Design review of an antibody Fv against a MerR family transcriptional regulator

The target was a MerR family transcriptional regulator from the Terrabacteria group, possibly a single domain of it: MREERRDEPLFMISVVARICDMHPQSIRLYERLGLIRPRYISKRRFFSEADIERLRQIRRLTQEMGVNLAGVEIIFSLLDKIDQLQQELEDVKAEHRRATGAFLLPASPDE

The starting antibody Fv, numbered sequentially along each chain, was: VH: EVQLVESGGGLVQPGGSLRLSCAASGYTDDDYIINWVRQAPGKGLEWMGWIFGDGDDIIYADSVKGRFTFSLDTSKSTAYLQMNSLRAEDTAVYYCARKEKFRYLGYWGQGTLVTVSS VL: DIQMTQSPSSLSASVGDRVTITCKASQNILLKLAWYQQKPGKAPKALIYSASIRVSGVPYRFSGSGSGTDFTLTISSLQPEDFATYYCQQGSSPPFTFGQGTKVEIK

The predicted pose of the binder on its target:
């Protein structure tokens, strides 16, 4: 429930274009590339706060850092790869902790 | 989970018409970006085009442009493929598939067979 | 249009073998390549996107590598359920073409 507000589709493309200082056609291009996924309600695009944050990231990369759109696509795909590798690393660490924990002997002479 | 179900396939004569449906469930409002892919018997996959959820952004592959029309009925969460002037080489299993991030096709229907012969 | 050429067109392998399939694009597509698996009578299933990122739930034995024009799908230890046809697809520009497919058969 709590995170639904960030993903709520609240903003039409004209508002988002003004907020993000972007041409609406650029926003449509980013959708085609799969960099954002607005919701369609009654055949109109609505964007969430999370979508707006992603659009601001794209603007920063393109306008402030001089990254072309092809570079933005690569950066976001590599961030996805990093996330996948981090999850795989955590899975390996958890597996190792279970194996190490399996040496805690319940039959240690104790009682 | 997203599920896509194609229907409307069958036998049709050359020059005829047929309408295929792609019904989506599990995700209703967000999943109107539908790709159409076909596969002739014993052959590989052919991307035919896509339609975005507003219905205004449509791309057709050259092989079907002018003969096939994509459309959406968002009230039924259904995409349509209208096929006209069918030819023998249109014989194929027709799939609908949903685009995911970075334009890979993550969800596919089971396919519906269209056979064009006299 | 961007042509995608897969190699080999077919191969025979035994369970446990390491299998390598290549895909070559006629133009630079950066990392915009996906791999699919298709079993007879079934729809394709996505395995890899962005050249090397496994789709959720895909076994670790499947890996992808490459960039630009040359890409590779590797199955590190072939399992009985991996006998299928594999397709690459470019996501760079429409039409989003597939390779011709590589059929992996039991030796």

All structures and binding effects described here were computed, and experiments would be needed to confirm them.

The light-chain L30P mutant was a poorer predicted binder than the starting design, which remained the template. L30, in CDR-L1, had rested against I74 on a target helix, and the proline did the same, so the contacts did not explain the result. The compact ring may have covered the isoleucine less well than leucine, or constrained the loop unhelpfully.

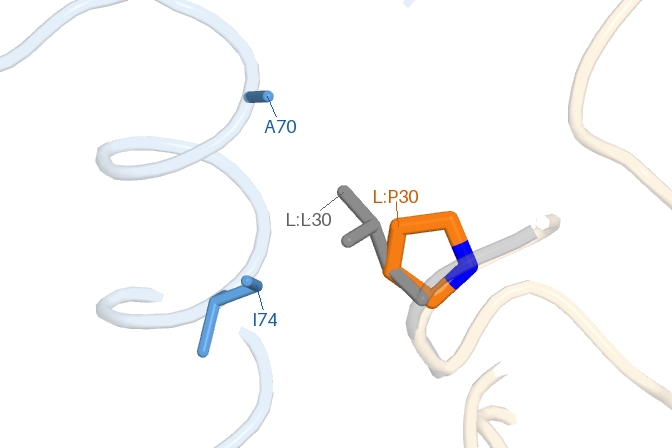
Light-chain L30P is shown near target A70 and I74, with the old side chain in gray, the new one in orange and target residues in blue. Each close-up shows one of several predicted models, with close polar atoms joined by dashes; the text counts only contacts that most of the models share.

Heavy-chain K99P, in CDR-H3, was predicted to stabilize the complex and was carried forward as the new template. The lysine had only grazed target E31, R32 and G34, and the proline made similarly faint contact with target R37. The gains came elsewhere in the heavy chain: D29 and F102 formed backbone-to-backbone hydrogen bonds with target Y40 and G34, respectively, and W50 settled against target R32. Because proline restricts backbone rotation, it plausibly held CDR-H3 in a shape that helped other residues meet the target.

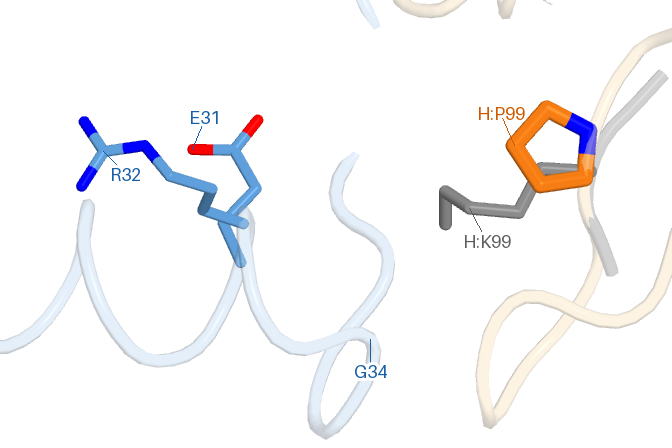
Heavy-chain K99P is shown with target E31, R32 and G34.

Heavy-chain F52Y made no clear difference in the calculation and was not kept. This CDR-H2 phenylalanine lay against the helical target residues E31 and R32. Tyrosine preserved that packing and added hydrogen bonds to target E31 and R45. A hydroxyl gives up bonds to water when it enters an interface, which may be why the extra bonds brought no net benefit.

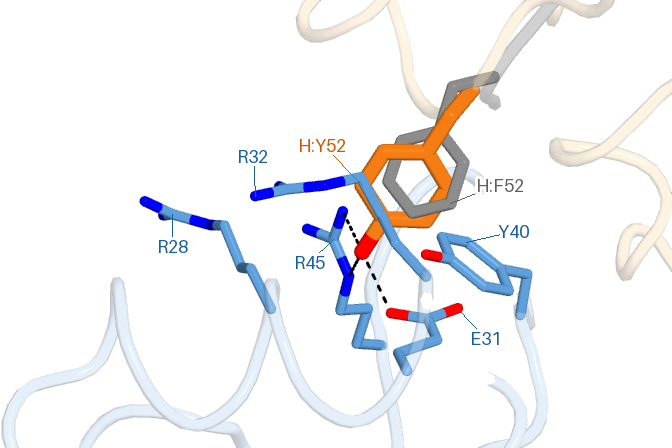
Heavy-chain F52Y appears among target R28, E31, R32, Y40 and R45.

The heavy-chain R103K mutant underperformed the template in silico by a wide margin. The CDR-H3 arginine had packed against target L33, whereas the lysine only brushed target S77. The Fv shifted on the target, separating heavy-chain D29 and Y32 from target Y40, and heavy-chain W50 from target R32. Since both residues are positive, the difference probably lay in shape or hydrogen-bonding geometry, as lysine lacks the broad, flat end of arginine.

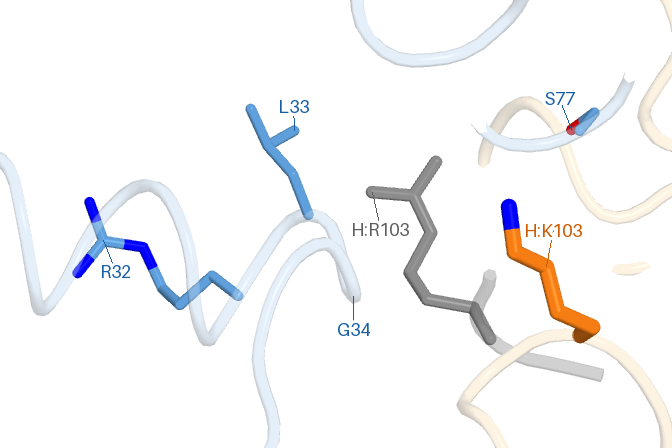
Heavy-chain R103K is drawn with target R32, L33, G34 and S77.

Heavy-chain K101N, also in CDR-H3, was strongly disfavored by the calculation. The lysine had formed a salt bridge with D80 on a target helix, and with asparagine in its place the Fv could not be positioned reliably. Asparagine is shorter and uncharged, so the result suggested that a long, positive side chain reaching D80 helped anchor the complex.

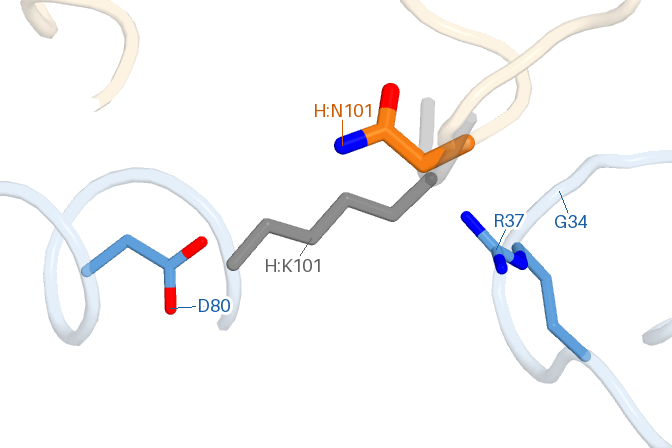
Heavy-chain K101N is overlaid on the template's pose beside target G34, R37 and D80.

Light-chain K32D left the predicted stability about where it was, and the template stayed unchanged. The mutation replaced a salt bridge from CDR-L1 to target E73 with two negative charges close together. Heavy-chain D29 also lost its backbone bond to target Y40, and heavy-chain E100 its salt bridge to target R37. In exchange, heavy-chain R103 paired with E73, heavy-chain F102 reached target L35, and light-chain S50 hydrogen-bonded to target S77. These gains may have offset the losses, so the charge reversal was not necessarily harmless in itself.

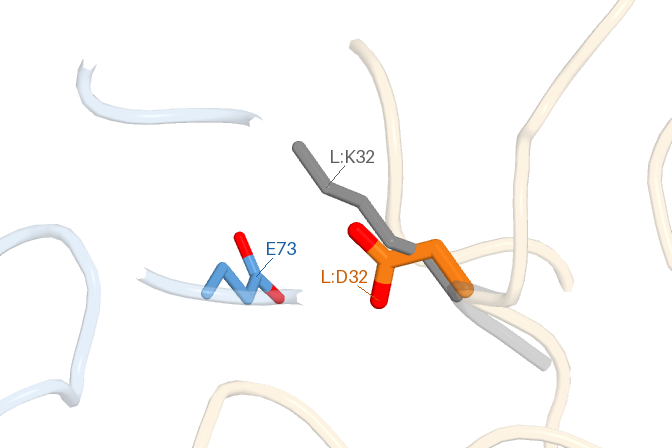
Light-chain K32D is shown next to target E73.

Light-chain I53D gave a far poorer predicted binder. In CDR-L2, the isoleucine had lain across target S77, D80 and K81, on one face of a helix. No dependable placement emerged for the mutant. Aspartate removed nonpolar surface and would have put a negative charge near D80, and either effect could have contributed.

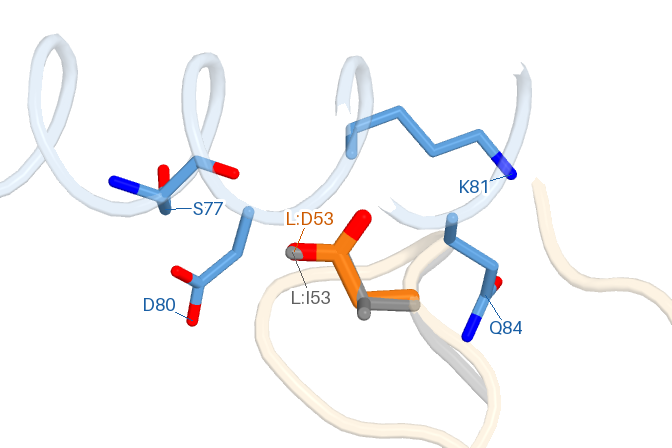
Light-chain I53D is superimposed on the template's pose with target S77, D80, K81 and Q84.

The heavy-chain D54Y mutant performed on a par with the template in silico and was not carried forward. The CDR-H2 aspartate had no consistent target contact in that template. Tyrosine packed against target Y40 and hydrogen-bonded to the backbone of target K43, while light-chain L31 gained contact with target L78. However, heavy-chain D29 lost its backbone bond to Y40, so the mutant may simply have traded one way of holding this strand for another.

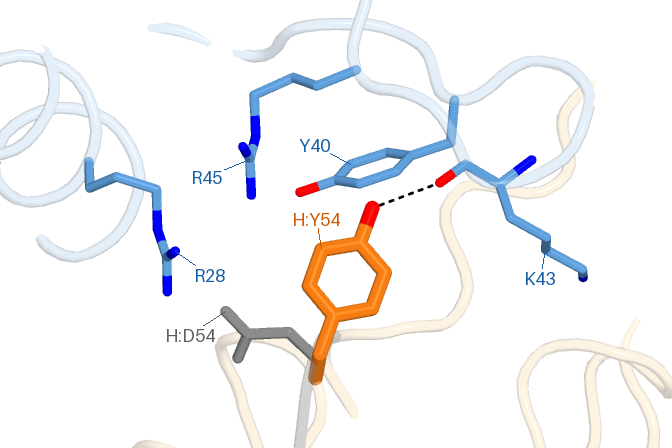
Heavy-chain D54Y is drawn with target R28, Y40, K43 and R45.

Light-chain I53M was predicted to destabilize the complex, though less severely than aspartate at the same position. Methionine kept the packing against target D80 and K81 and touched target Q84 in place of S77, an exchange that did not obviously account for the decline. Together, the two mutants suggested that this site preferred a nonpolar residue, and that branched isoleucine fitted better than a longer, more flexible chain.

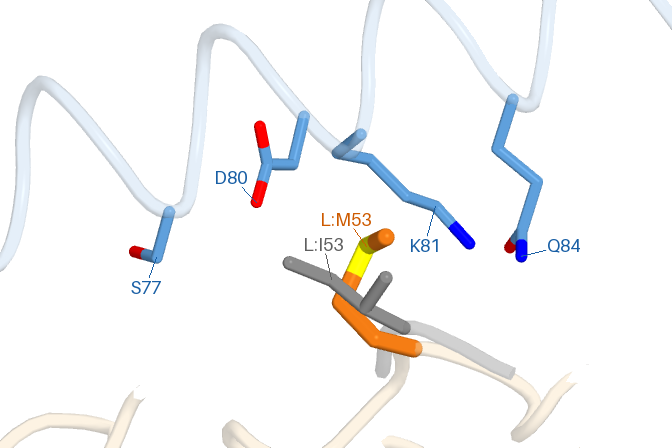
Light-chain I53M appears alongside target S77, D80, K81 and Q84.

Heavy-chain K101D was a much poorer predicted binder than the template. As with asparagine, the lysine that paired with target D80 was gone and the calculation found no trustworthy arrangement of the complex. Aspartate would also be expected to repel D80. Because the neutral replacement had already been very costly, losing the lysine was probably damaging even without that repulsion.

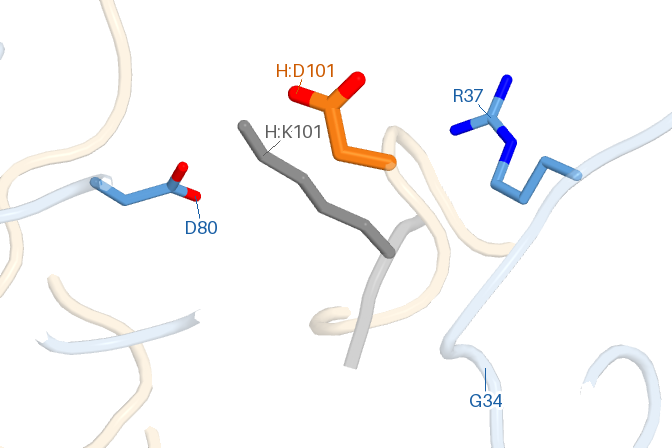
Heavy-chain K101D is laid onto the template's pose near target G34, R37 and D80.

The calculation disfavored heavy-chain R98Y, at the base of CDR-H3. The arginine had sat close to R37 in a target loop, an apparently awkward pairing of positive charges. Tyrosine removed that pairing, packed against R37 and hydrogen-bonded to it, so the contacts looked better and left the outcome unexplained. One possibility was that the arginine supported the conformation of its own loop.

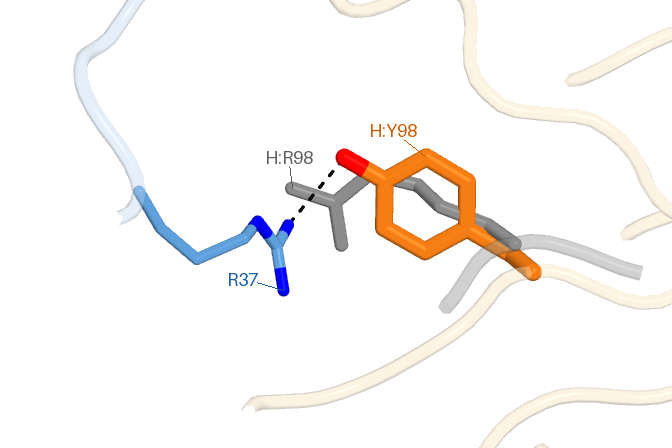
Heavy-chain R98Y is shown beside target R37.

Light-chain S50L was predicted to destabilize the complex greatly. The small CDR-L2 serine had made only glancing contact with target S77. Leucine packed against that residue, but light-chain L30 lost target I74, heavy-chain W50 lost target R32, and heavy-chain D29 lost its backbone bond to target Y40. Losses across both chains suggested that the bulkier side chain acted as a wedge where there was little room.

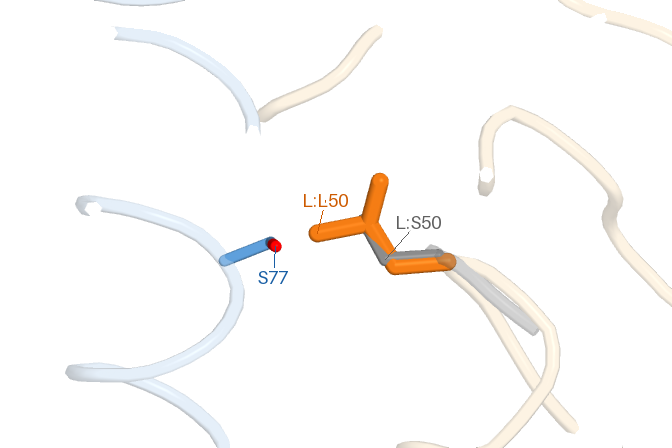
Light-chain S50L is drawn next to target S77.

Heavy-chain F102W underperformed in silico. The CDR-H3 phenylalanine had linked two parts of the target, with its ring against helical E73, F76 and S77 and its backbone hydrogen-bonded to loop residue G34. Tryptophan merely packed against G34. The salt bridge from heavy-chain E100 to target R37 disappeared, as did the bonds from heavy-chain K101 and light-chain Y49 to target D80. The larger ring probably could not occupy the same space and displaced its neighbors.

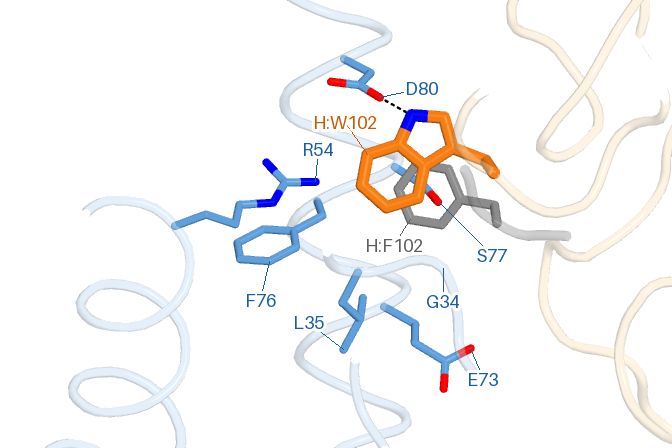
Heavy-chain F102W appears among target G34, L35, R54, E73, F76, S77 and D80.

Heavy-chain R103N was favored by the calculation and became the template, with K99P retained. In place of the arginine's packing against target L33, asparagine hydrogen-bonded to the backbone of target R32 and to target R37. Heavy-chain I33 gained packing against R37, heavy-chain F102 reached target L35, and light-chain S50 bonded to target S77. The improvement came despite the loss of the links from heavy-chain D29 to target Y40 and from heavy-chain E100 to R37. A short, neutral amide seemed well suited to making directed hydrogen bonds in this arginine-rich patch.

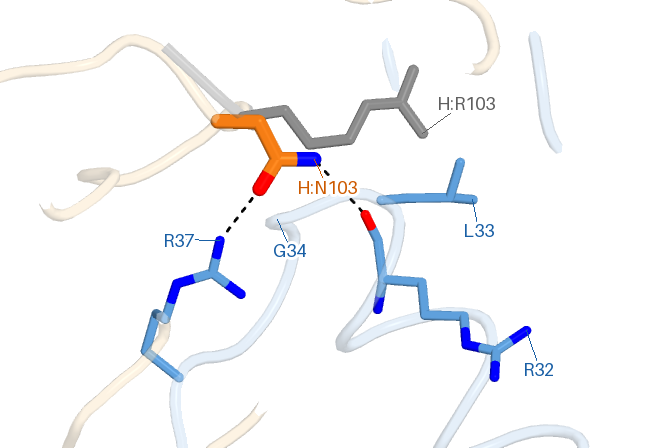
Heavy-chain R103N is shown with target R32, L33, G34 and R37.

Heavy-chain N103H was a poorer predicted binder than the new template. Histidine returned to packing against target L33 and made neither of the asparagine's hydrogen bonds, while heavy-chain framework residue T74 lost contact with target K43. Histidine is also polar and mostly neutral, so the advantage of asparagine probably depended on its size and the placement of its amide.

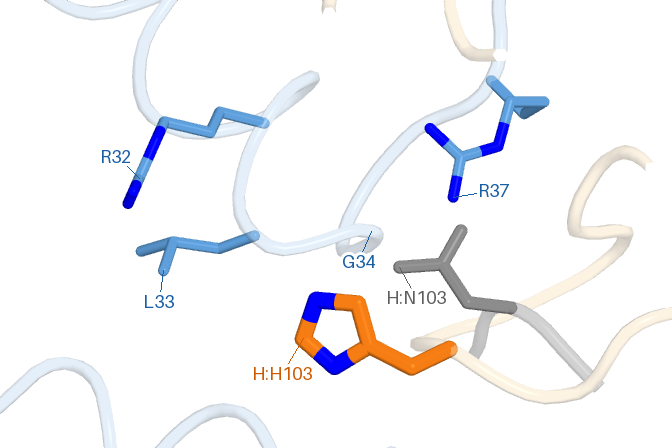
Heavy-chain N103H is shown with target R32, L33, G34 and R37.

The best design overall carried heavy-chain K99P and R103N, with the light chain unchanged: VH: EVQLVESGGGLVQPGGSLRLSCAASGYTDDDYIINWVRQAPGKGLEWMGWIFGDGDDIIYADSVKGRFTFSLDTSKSTAYLQMNSLRAEDTAVYYCARPEKFNYLGYWGQGTLVTVSS VL: DIQMTQSPSSLSASVGDRVTITCKASQNILLKLAWYQQKPGKAPKALIYSASIRVSGVPYRFSGSGSGTDFTLTISSLQPEDFATYYCQQGSSPPFTFGQGTKVEIK

It was a far better predicted binder than the starting design, although confidence in its modelled interface was only moderate.

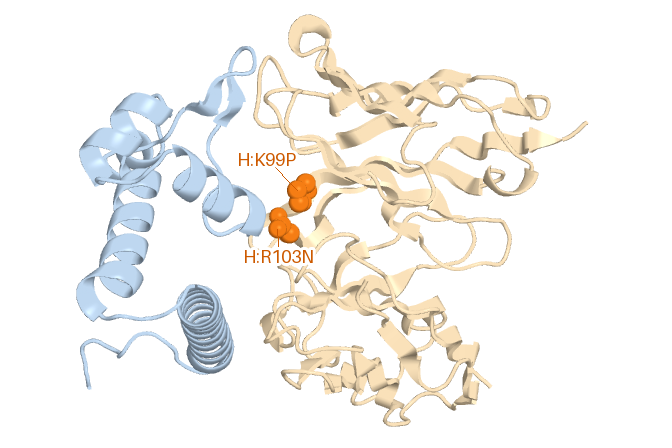
The whole final complex is shown with the target in pale blue, the Fv in pale orange and the side chains of heavy-chain P99 and N103 as orange spheres.

Against this target, the predictions favored a CDR-H3 that joined the target's R32 to R37 segment with the helix bearing F76, S77 and D80. In the heavy chain, that meant proline at 99, probably for loop shape, lysine at 101 to pair with target D80, phenylalanine at 102 against target L35, F76 and S77, and a short amide at 103 to bond with target R32 and R37. In the light chain, they favored a small residue at 50 facing target S77, branched nonpolar isoleucine at 53 against target D80 and K81, and leucine over proline at 30.

Around that core, either phenylalanine or tyrosine served at heavy-chain 52, and either aspartate or tyrosine at heavy-chain 54. Light-chain 32 tolerated charge reversal, but heavy-chain R103 was then present to take over target E73. None of these alternatives was tried in the final design, where heavy-chain D54 paired with target R45. Other modelled contacts were never probed by mutation, including heavy-chain D57 with target R32, light-chain Y49 with target D80, and light-chain R54 and Y60 with target E88.

The predictions argued against giving up heavy-chain K101, placing an acid near target D80, using methionine at light-chain 53, enlarging light-chain 50 or heavy-chain 102, and using lysine or histidine at heavy-chain 103. They also favored keeping heavy-chain R98 over tyrosine despite the positive charge nearby, so added local contacts alone were a poor guide to what this target preferred.